# Designing a minibinder against a GIY-YIG nuclease family protein

The target was a GIY-YIG nuclease family protein from Undibacterium.

Target sequence: MMSSTAQQHGRYSEPKRLHGVPGNVYILRNSGLKEGLLQIGLSRRSGWAKALELNRDKANIIPGSFECVFEIRAQDGGGALEAIMLALQNKRCGRREQDFFEIELHRAEAIITQCVREADLKFQNRYRHESALREYLEKEQAQNAPEETIEPIVQEGIFKKAFSWMSKAIN

Starting binder sequence: MDLKRVIESESGVRAEERYRSSHSVTVRLPDYGVNVSLYKSTPDDIPYLVLDGDDDSFKEIQVPAPEWEEAAREMIREVVAARR

Predicted structure:
Amino acid sequence: MMSSTAQQHGRYSEPKRLHGVPGNVYILRNSGLKEGLLQIGLSRRSGWAKALELNRDKANIIPGSFECVFEIRAQDGGGALEAIMLALQNKRCGRREQDFFEIELHRAEAIITQCVREADLKFQNRYRHESALREYLEKEQAQNAPEETIEPIVQEGIFKKAFSWMSKAIN
Amino acid sequence: MDLKRVIESESGVRAEERYRSSHSVTVRLPDYGVNVSLYKSTPDDIPYLVLDGDDDSFKEIQVPAPEWEEAAREMIREVVAARR
């Protein structure tokens, strides 16, 4: 039996700290477990490679064979996995480190797909916002070349000042 | 579009499709002990190709959509050359 140990936590998925790194969210099913019991994880490798890895792992005491039944690529693997685990927390069952969830496959696919899409959008929007802000500040600095005090106030003061200018400049 | 057919266009390479959905397709090359996956439905619309070997080899590339077929062929040529 069956209290998890620290060594077993995360064994069935790749490192969860793949924030800002592409990754594959996969769903595995196991022939020795009931149909609605799904293993959900994240890996840089394909879900089929992950299933094969688990099936070859002699330390794995779960009967049956793992099979990848769904996979979707996330641009921000860590962000996607975090959202997925939160969305599915009330479906988690068994030992927590094994990442098993009791849920119908098509419902899990829908939830995971939505979480991945939302995480990817947040990731892309953050980079777009930072790029646009950097470009704006560079233009402000070029227009104010005669004044050499710009860099010290670029942090917070420029943001507030820029918003004010943009509001009035629109007229 | 058909990853299996693109791979099979290389000199006698045998390929078996293992998974297909709107998000991805995975093909196994049984004679080489590798899987090749194409991830199609991404938010930036730029496909990824991933190669996973039974020997824990791993390669991942992101390619613009019109270039994915030639990128897949190049990946397969590297696999075949290494096995020789």

All structures and effects on binding described here were computed with a model, and none was measured.

## Binder strands 4 and 5

The first step was Y48W, on binder strand 4, where the tyrosine rested against target P22 and R73. The variant was predicted to bind better and became the running best. The tryptophan kept both partners, although binder D52 lost its hydrogen bonds to target S46 and its contact with A49. A broader ring probably covered the proline and the flat end of the arginine more fully.

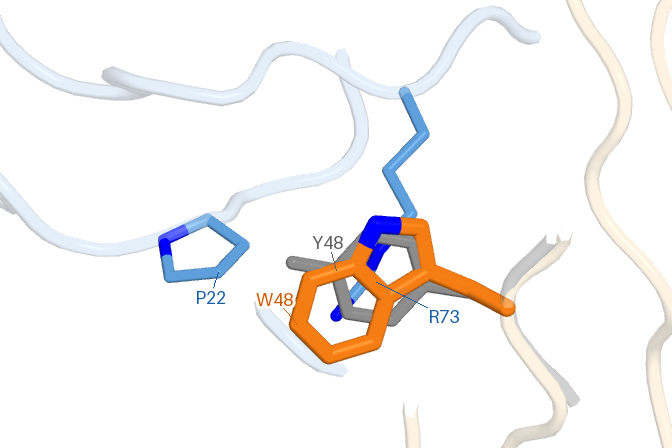
Binder change Y48W beside target P22 and R73, with the old side chain in gray, the new one in orange and target residues in blue. Here and below, any dashes link polar atoms that lie close in one sampled model; the text counts only contacts that most of the models share.

Next came D56L on strand 5, where the aspartate formed a salt bridge and a backbone hydrogen bond with target R45. Predicted affinity fell relative to the running best, and the change was dropped. Leucine only grazed R45. It is not much larger than aspartate but has no charge, so it was probably a poorer neighbour for the arginine.

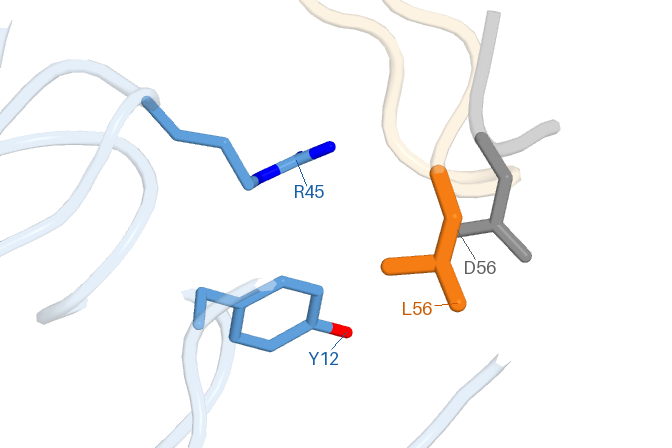
Binder change D56L with target Y12 and R45.

V50W altered a strand 4 valine that lightly brushed target R44 and R73. Modelled binding deteriorated sharply, so valine stayed. The model could not place this variant on the target with confidence, leaving no contacts to interpret. One plausible reading is that there was too little room for tryptophan near the two arginines.

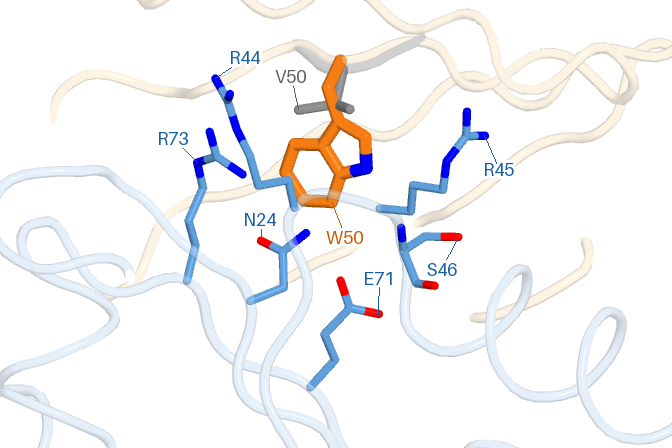
The V50W variant laid onto the earlier design's pose, with target N24, R44, R45, S46, E71 and R73.

## Binder strand 1 and the rest of the sheet

The following step combined Y19F, N35S, E60S and E74R. Binder Y19, on strand 1, lay along target C68 through E71 and hydrogen-bonded to the E71 backbone. Binder N35, on strand 3, touched target W48, while binder E60, on strand 5, formed salt bridges with target R44 and R73. Binder E74, in helix 2, had no lasting contact. Together the changes were predicted to be detrimental, and none was kept.

The binder shifted, and its F19 reached only target V69 and F70. Binder S35 still touched target W48, S60 offered just a hydrogen bond to target R73, and R74 remained out of contact. Elsewhere, binder D52 regained its bonds to target S46, while binder D56 lost its backbone bond to R45. The missing salt bridges may have mattered, but no single change could be blamed.

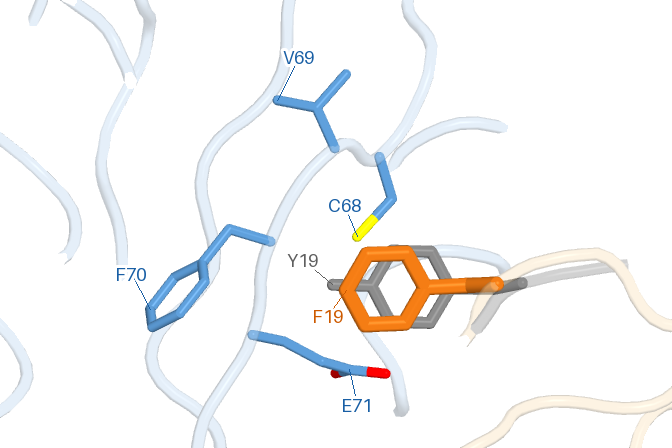
Binder change Y19F with target C68, V69, F70 and E71.

E60T then changed only the glutamate that paired with target R44 and R73. The variant was predicted to bind far worse and was discarded. No reliable bound arrangement emerged. Threonine is too short and too neutral to bridge the arginines, which suggests that this design, at least, depended on that pairing.

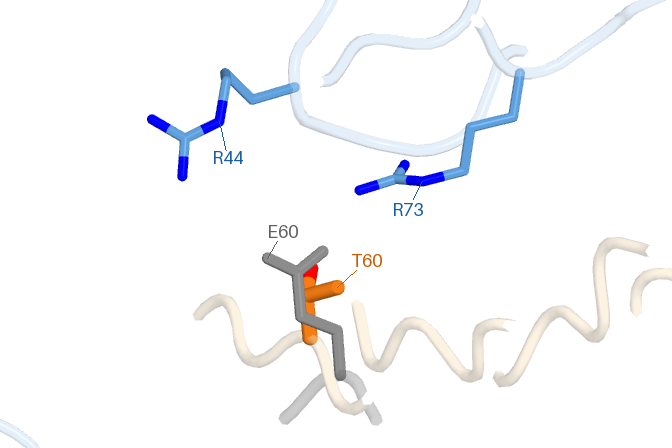
Binder change E60T with target R44 and R73.

D56F returned to the aspartate that held target R45 through both its charge and its backbone. Computed affinity fell steeply, and the running best was unchanged. The backbone hydrogen bond survived, but the salt bridge did not. As with leucine, a bulky hydrophobic group seemed ill suited to this site, though the contacts did not explain why phenylalanine cost more.

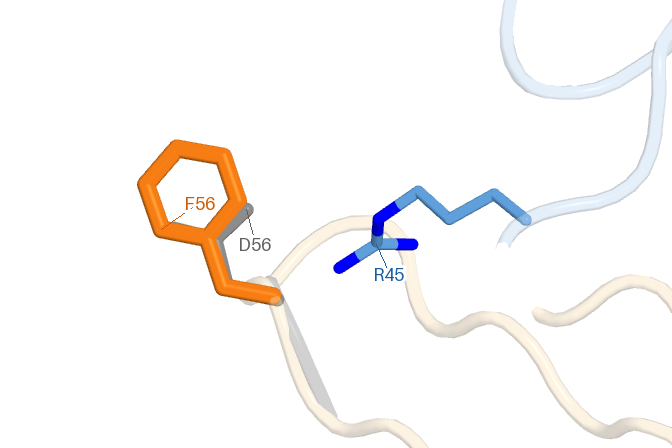
Binder change D56F beside target R45, with the old binder laid onto the new pose.

R18K altered a strand 1 arginine that lay against the target's W48. Predicted binding improved, and this variant became the running best. Lysine kept the contact, and binder D52 recovered its hydrogen bonds to target S46. The slimmer side chain may have let the sheet settle more comfortably, but the local contacts showed no clear cause.

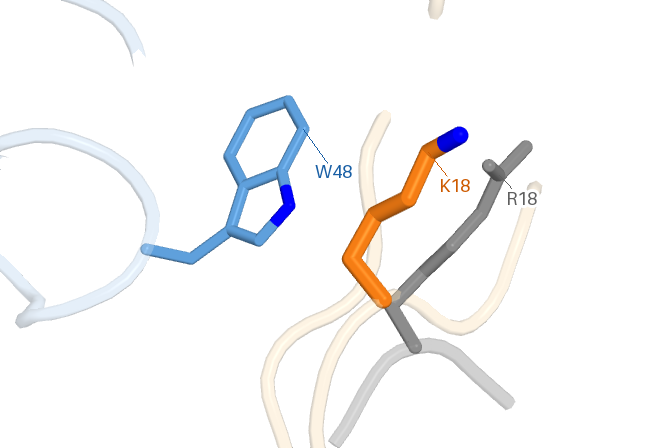
Binder change R18K with target W48.

## The binder loops

T42P changed a residue in the loop after strand 3 that had no consistent contact with the target. For predicted binding it was strongly detrimental, and it was set aside. The binder moved, bringing its P42 and S41 against target I72. Binder S41 also hydrogen-bonded to the target R73 backbone, and binder D44 to target Q124, while binder D54 lost a salt bridge with target R56. Proline restricts the backbone and may have imposed an arrangement that its neighbours fitted poorly. New contacts alone did not make a better interface.

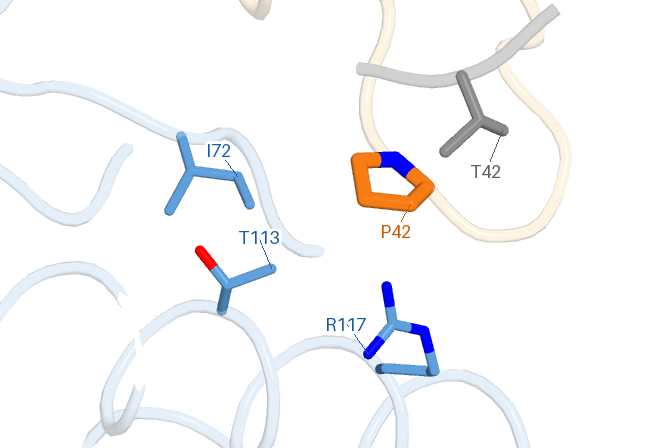
Binder change T42P with target I72, T113 and R117, the old binder laid onto the new pose.

The next step combined Y19F, H23Y, T42P and P43V. Binder Y19 lay along target C68 through E71, with its hydrogen bond to the E71 backbone. Binder H23, in the loop after strand 1, touched target F70 and I72, and neither T42 nor P43 held a steady contact. This variant was predicted to bind better, and all four changes entered the running best.

The binder again sat differently. Its F19 lost the hydrogen bond but still covered the same stretch of target strand, and its Y23 added target T113 to the histidine's partners. Binder P42 met target I72 and R117, and V43 met R117, D120 and L121. Binder S24 and D44 gained hydrogen bonds to target E71 and Q124, respectively. The binder's D54 salt bridge with target R56 disappeared, but so did a close approach between the like charges of binder R28 and target R56.

The likely benefit was a wider footprint, reaching onto the target helix from T113 to Q124. T42P had been costly alone, so its effect evidently depended on the accompanying changes, none of which could be credited individually.

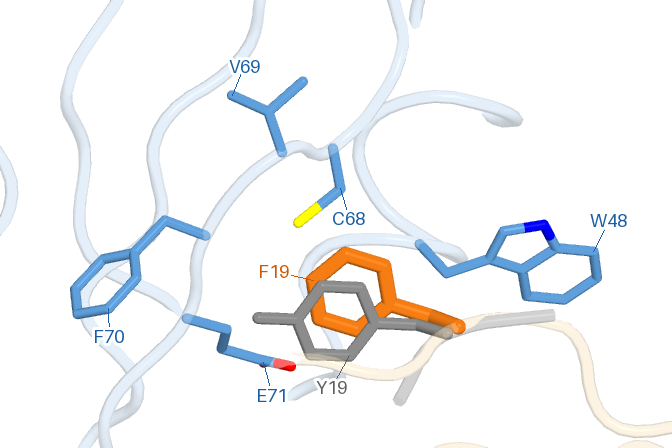
Binder change Y19F with target W48, C68, V69, F70 and E71.

## Across the sheet and the loop after strand 3

F58L replaced a strand 5 phenylalanine that leaned on target R44. Predicted affinity stayed about level, and the running best kept phenylalanine. Leucine touched the same arginine, suggesting that a hydrophobic side chain sufficed here without an aromatic ring.

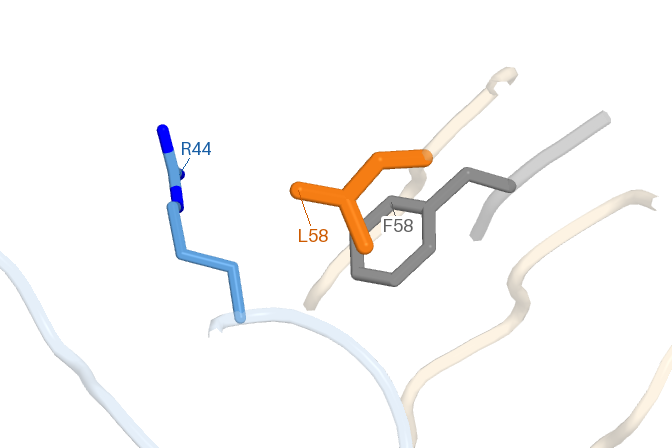
Binder change F58L with target R44.

S24Y, P42Y, F58M and Q62V were then made together. Binder S24, on strand 2, hydrogen-bonded to target E71, and binder P42 touched target I72 and R117. On strand 5, binder F58 and Q62 met target R44 and A169, respectively. Modelled binding deteriorated greatly, and the set was rejected. The model found no convincing way to seat the variant. Tyrosines at two compact sites could have crowded the interface, but their effects could not be separated from the other changes.

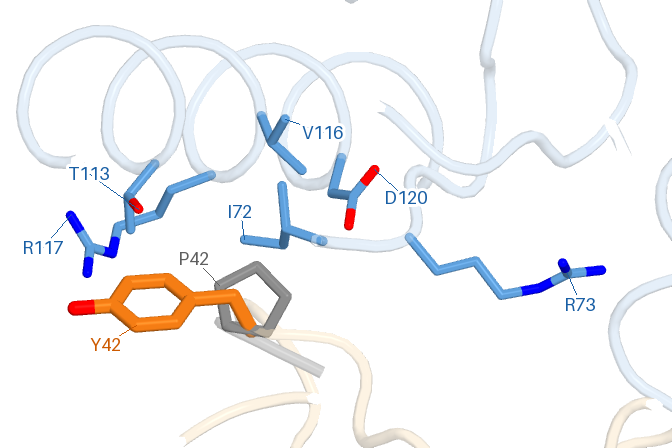
Binder change P42Y, in the variant laid onto the earlier design's pose, with target I72, R73, T113, V116, R117 and D120.

D44G removed the loop side chain that hydrogen-bonded to target Q124. The change was predicted to be detrimental, so aspartate remained. Glycine made no persistent contact. Losing the hydrogen bond was the simplest explanation, although a more flexible loop may also have contributed.

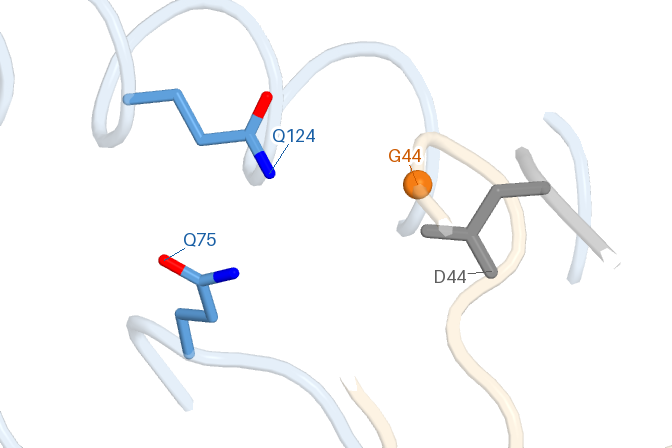
Binder change D44G with target Q75 and Q124.

Another step combined K18V, S21G, D56G and E60T. On binder strand 1, K18 touched target W48 and S21 skimmed target F70 and E71. Binder D56 formed a salt bridge with target R45, as binder E60 did with R44 and R73. The variant was predicted to bind about as well as the running best and was not carried forward.

Binder V18 kept the contact with target W48, G21 had no steady partner, and G56 and T60 only grazed target R45 and R73, respectively. As the binder repositioned, its D44 and D52 gained hydrogen bonds to target Q75 and S46, while its P42 left target R117. The tolerance of E60T contrasted with its earlier cost. The stronger loop contacts or the accompanying changes may have compensated, so the strand 5 salt bridges were not indispensable in every design.

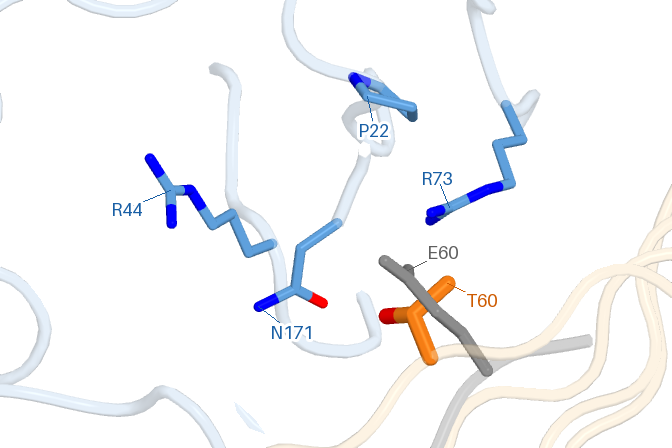
Binder change E60T with target P22, R44, R73 and N171.

R28Y changed a strand 2 arginine that rested on target W48. Computed affinity stayed roughly level, and arginine was retained. Tyrosine made the same contact, perhaps because either flat group can lie against a tryptophan ring.

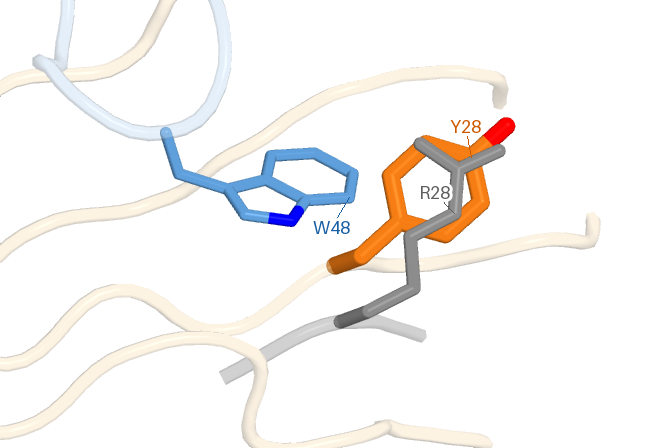
Binder change R28Y with target W48.

D44I revisited the aspartate hydrogen-bonded to target Q124. Predicted binding deteriorated, and the change was not kept. Isoleucine touched target D120 and Q124 but could not hydrogen-bond through its side chain. New hydrogen bonds from binder S21 to the target E71 backbone and from binder S41 to target D120 did not make up the loss, nor did binder P42 reaching target V116. Together with the glycine result, this pointed to a preference for a polar partner at Q124.

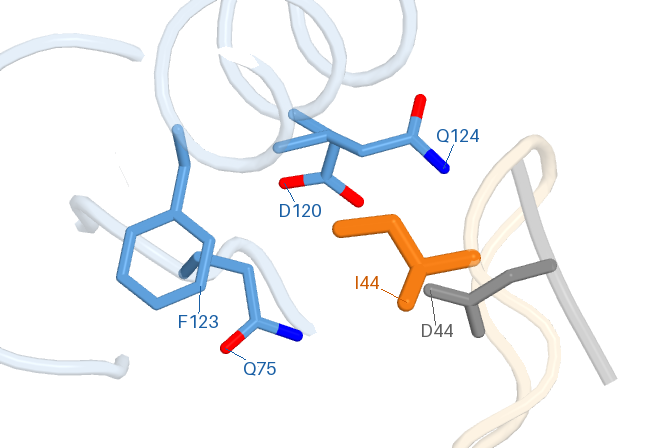
Binder change D44I with target Q75, D120, F123 and Q124.

## What this target wants from a binder

The best design overall carried R18K, Y19F, H23Y, T42P, P43V and Y48W. It had a confidently modelled interface and was predicted to bind far better than the starting design.

Final binder sequence: MDLKRVIESESGVRAEEKFRSSYSVTVRLPDYGVNVSLYKSPVDDIPWLVLDGDDDSFKEIQVPAPEWEEAAREMIREVVAARR

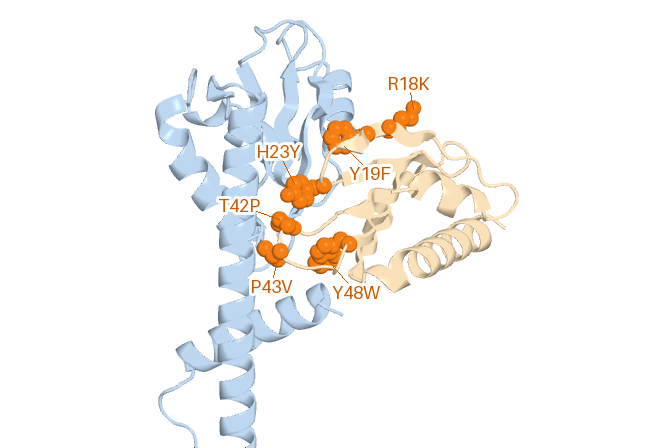
The whole final complex, with the target in pale blue, the binder in pale orange and side chains that differ from the start as orange spheres.

The predictions favor aromatic residues at binder positions 19 and 23, covering the target strand from C68 to I72, and tryptophan at 48, against target P22 and R73. Binder S24 and Y39 supply hydrogen bonds to target E71. Against the target helix, the favored loop has P42 and V43, introduced together with F19 and Y23, and an aspartate at 44 to hydrogen-bond with Q124.

Opposite target R44, R45 and R73, acidic residues at binder 56 and 60 are the safer choice, although one combination did without them. Near target W48, lysine is favored over arginine at binder 18, and position 28 accepts arginine or tyrosine. Binder 58 accepts phenylalanine or leucine.

The predictions argue against tryptophan at binder 50, large hydrophobic residues at 56, and glycine or isoleucine at 44. They also warn against making T42P or E60T alone, since each was tolerated only alongside other changes.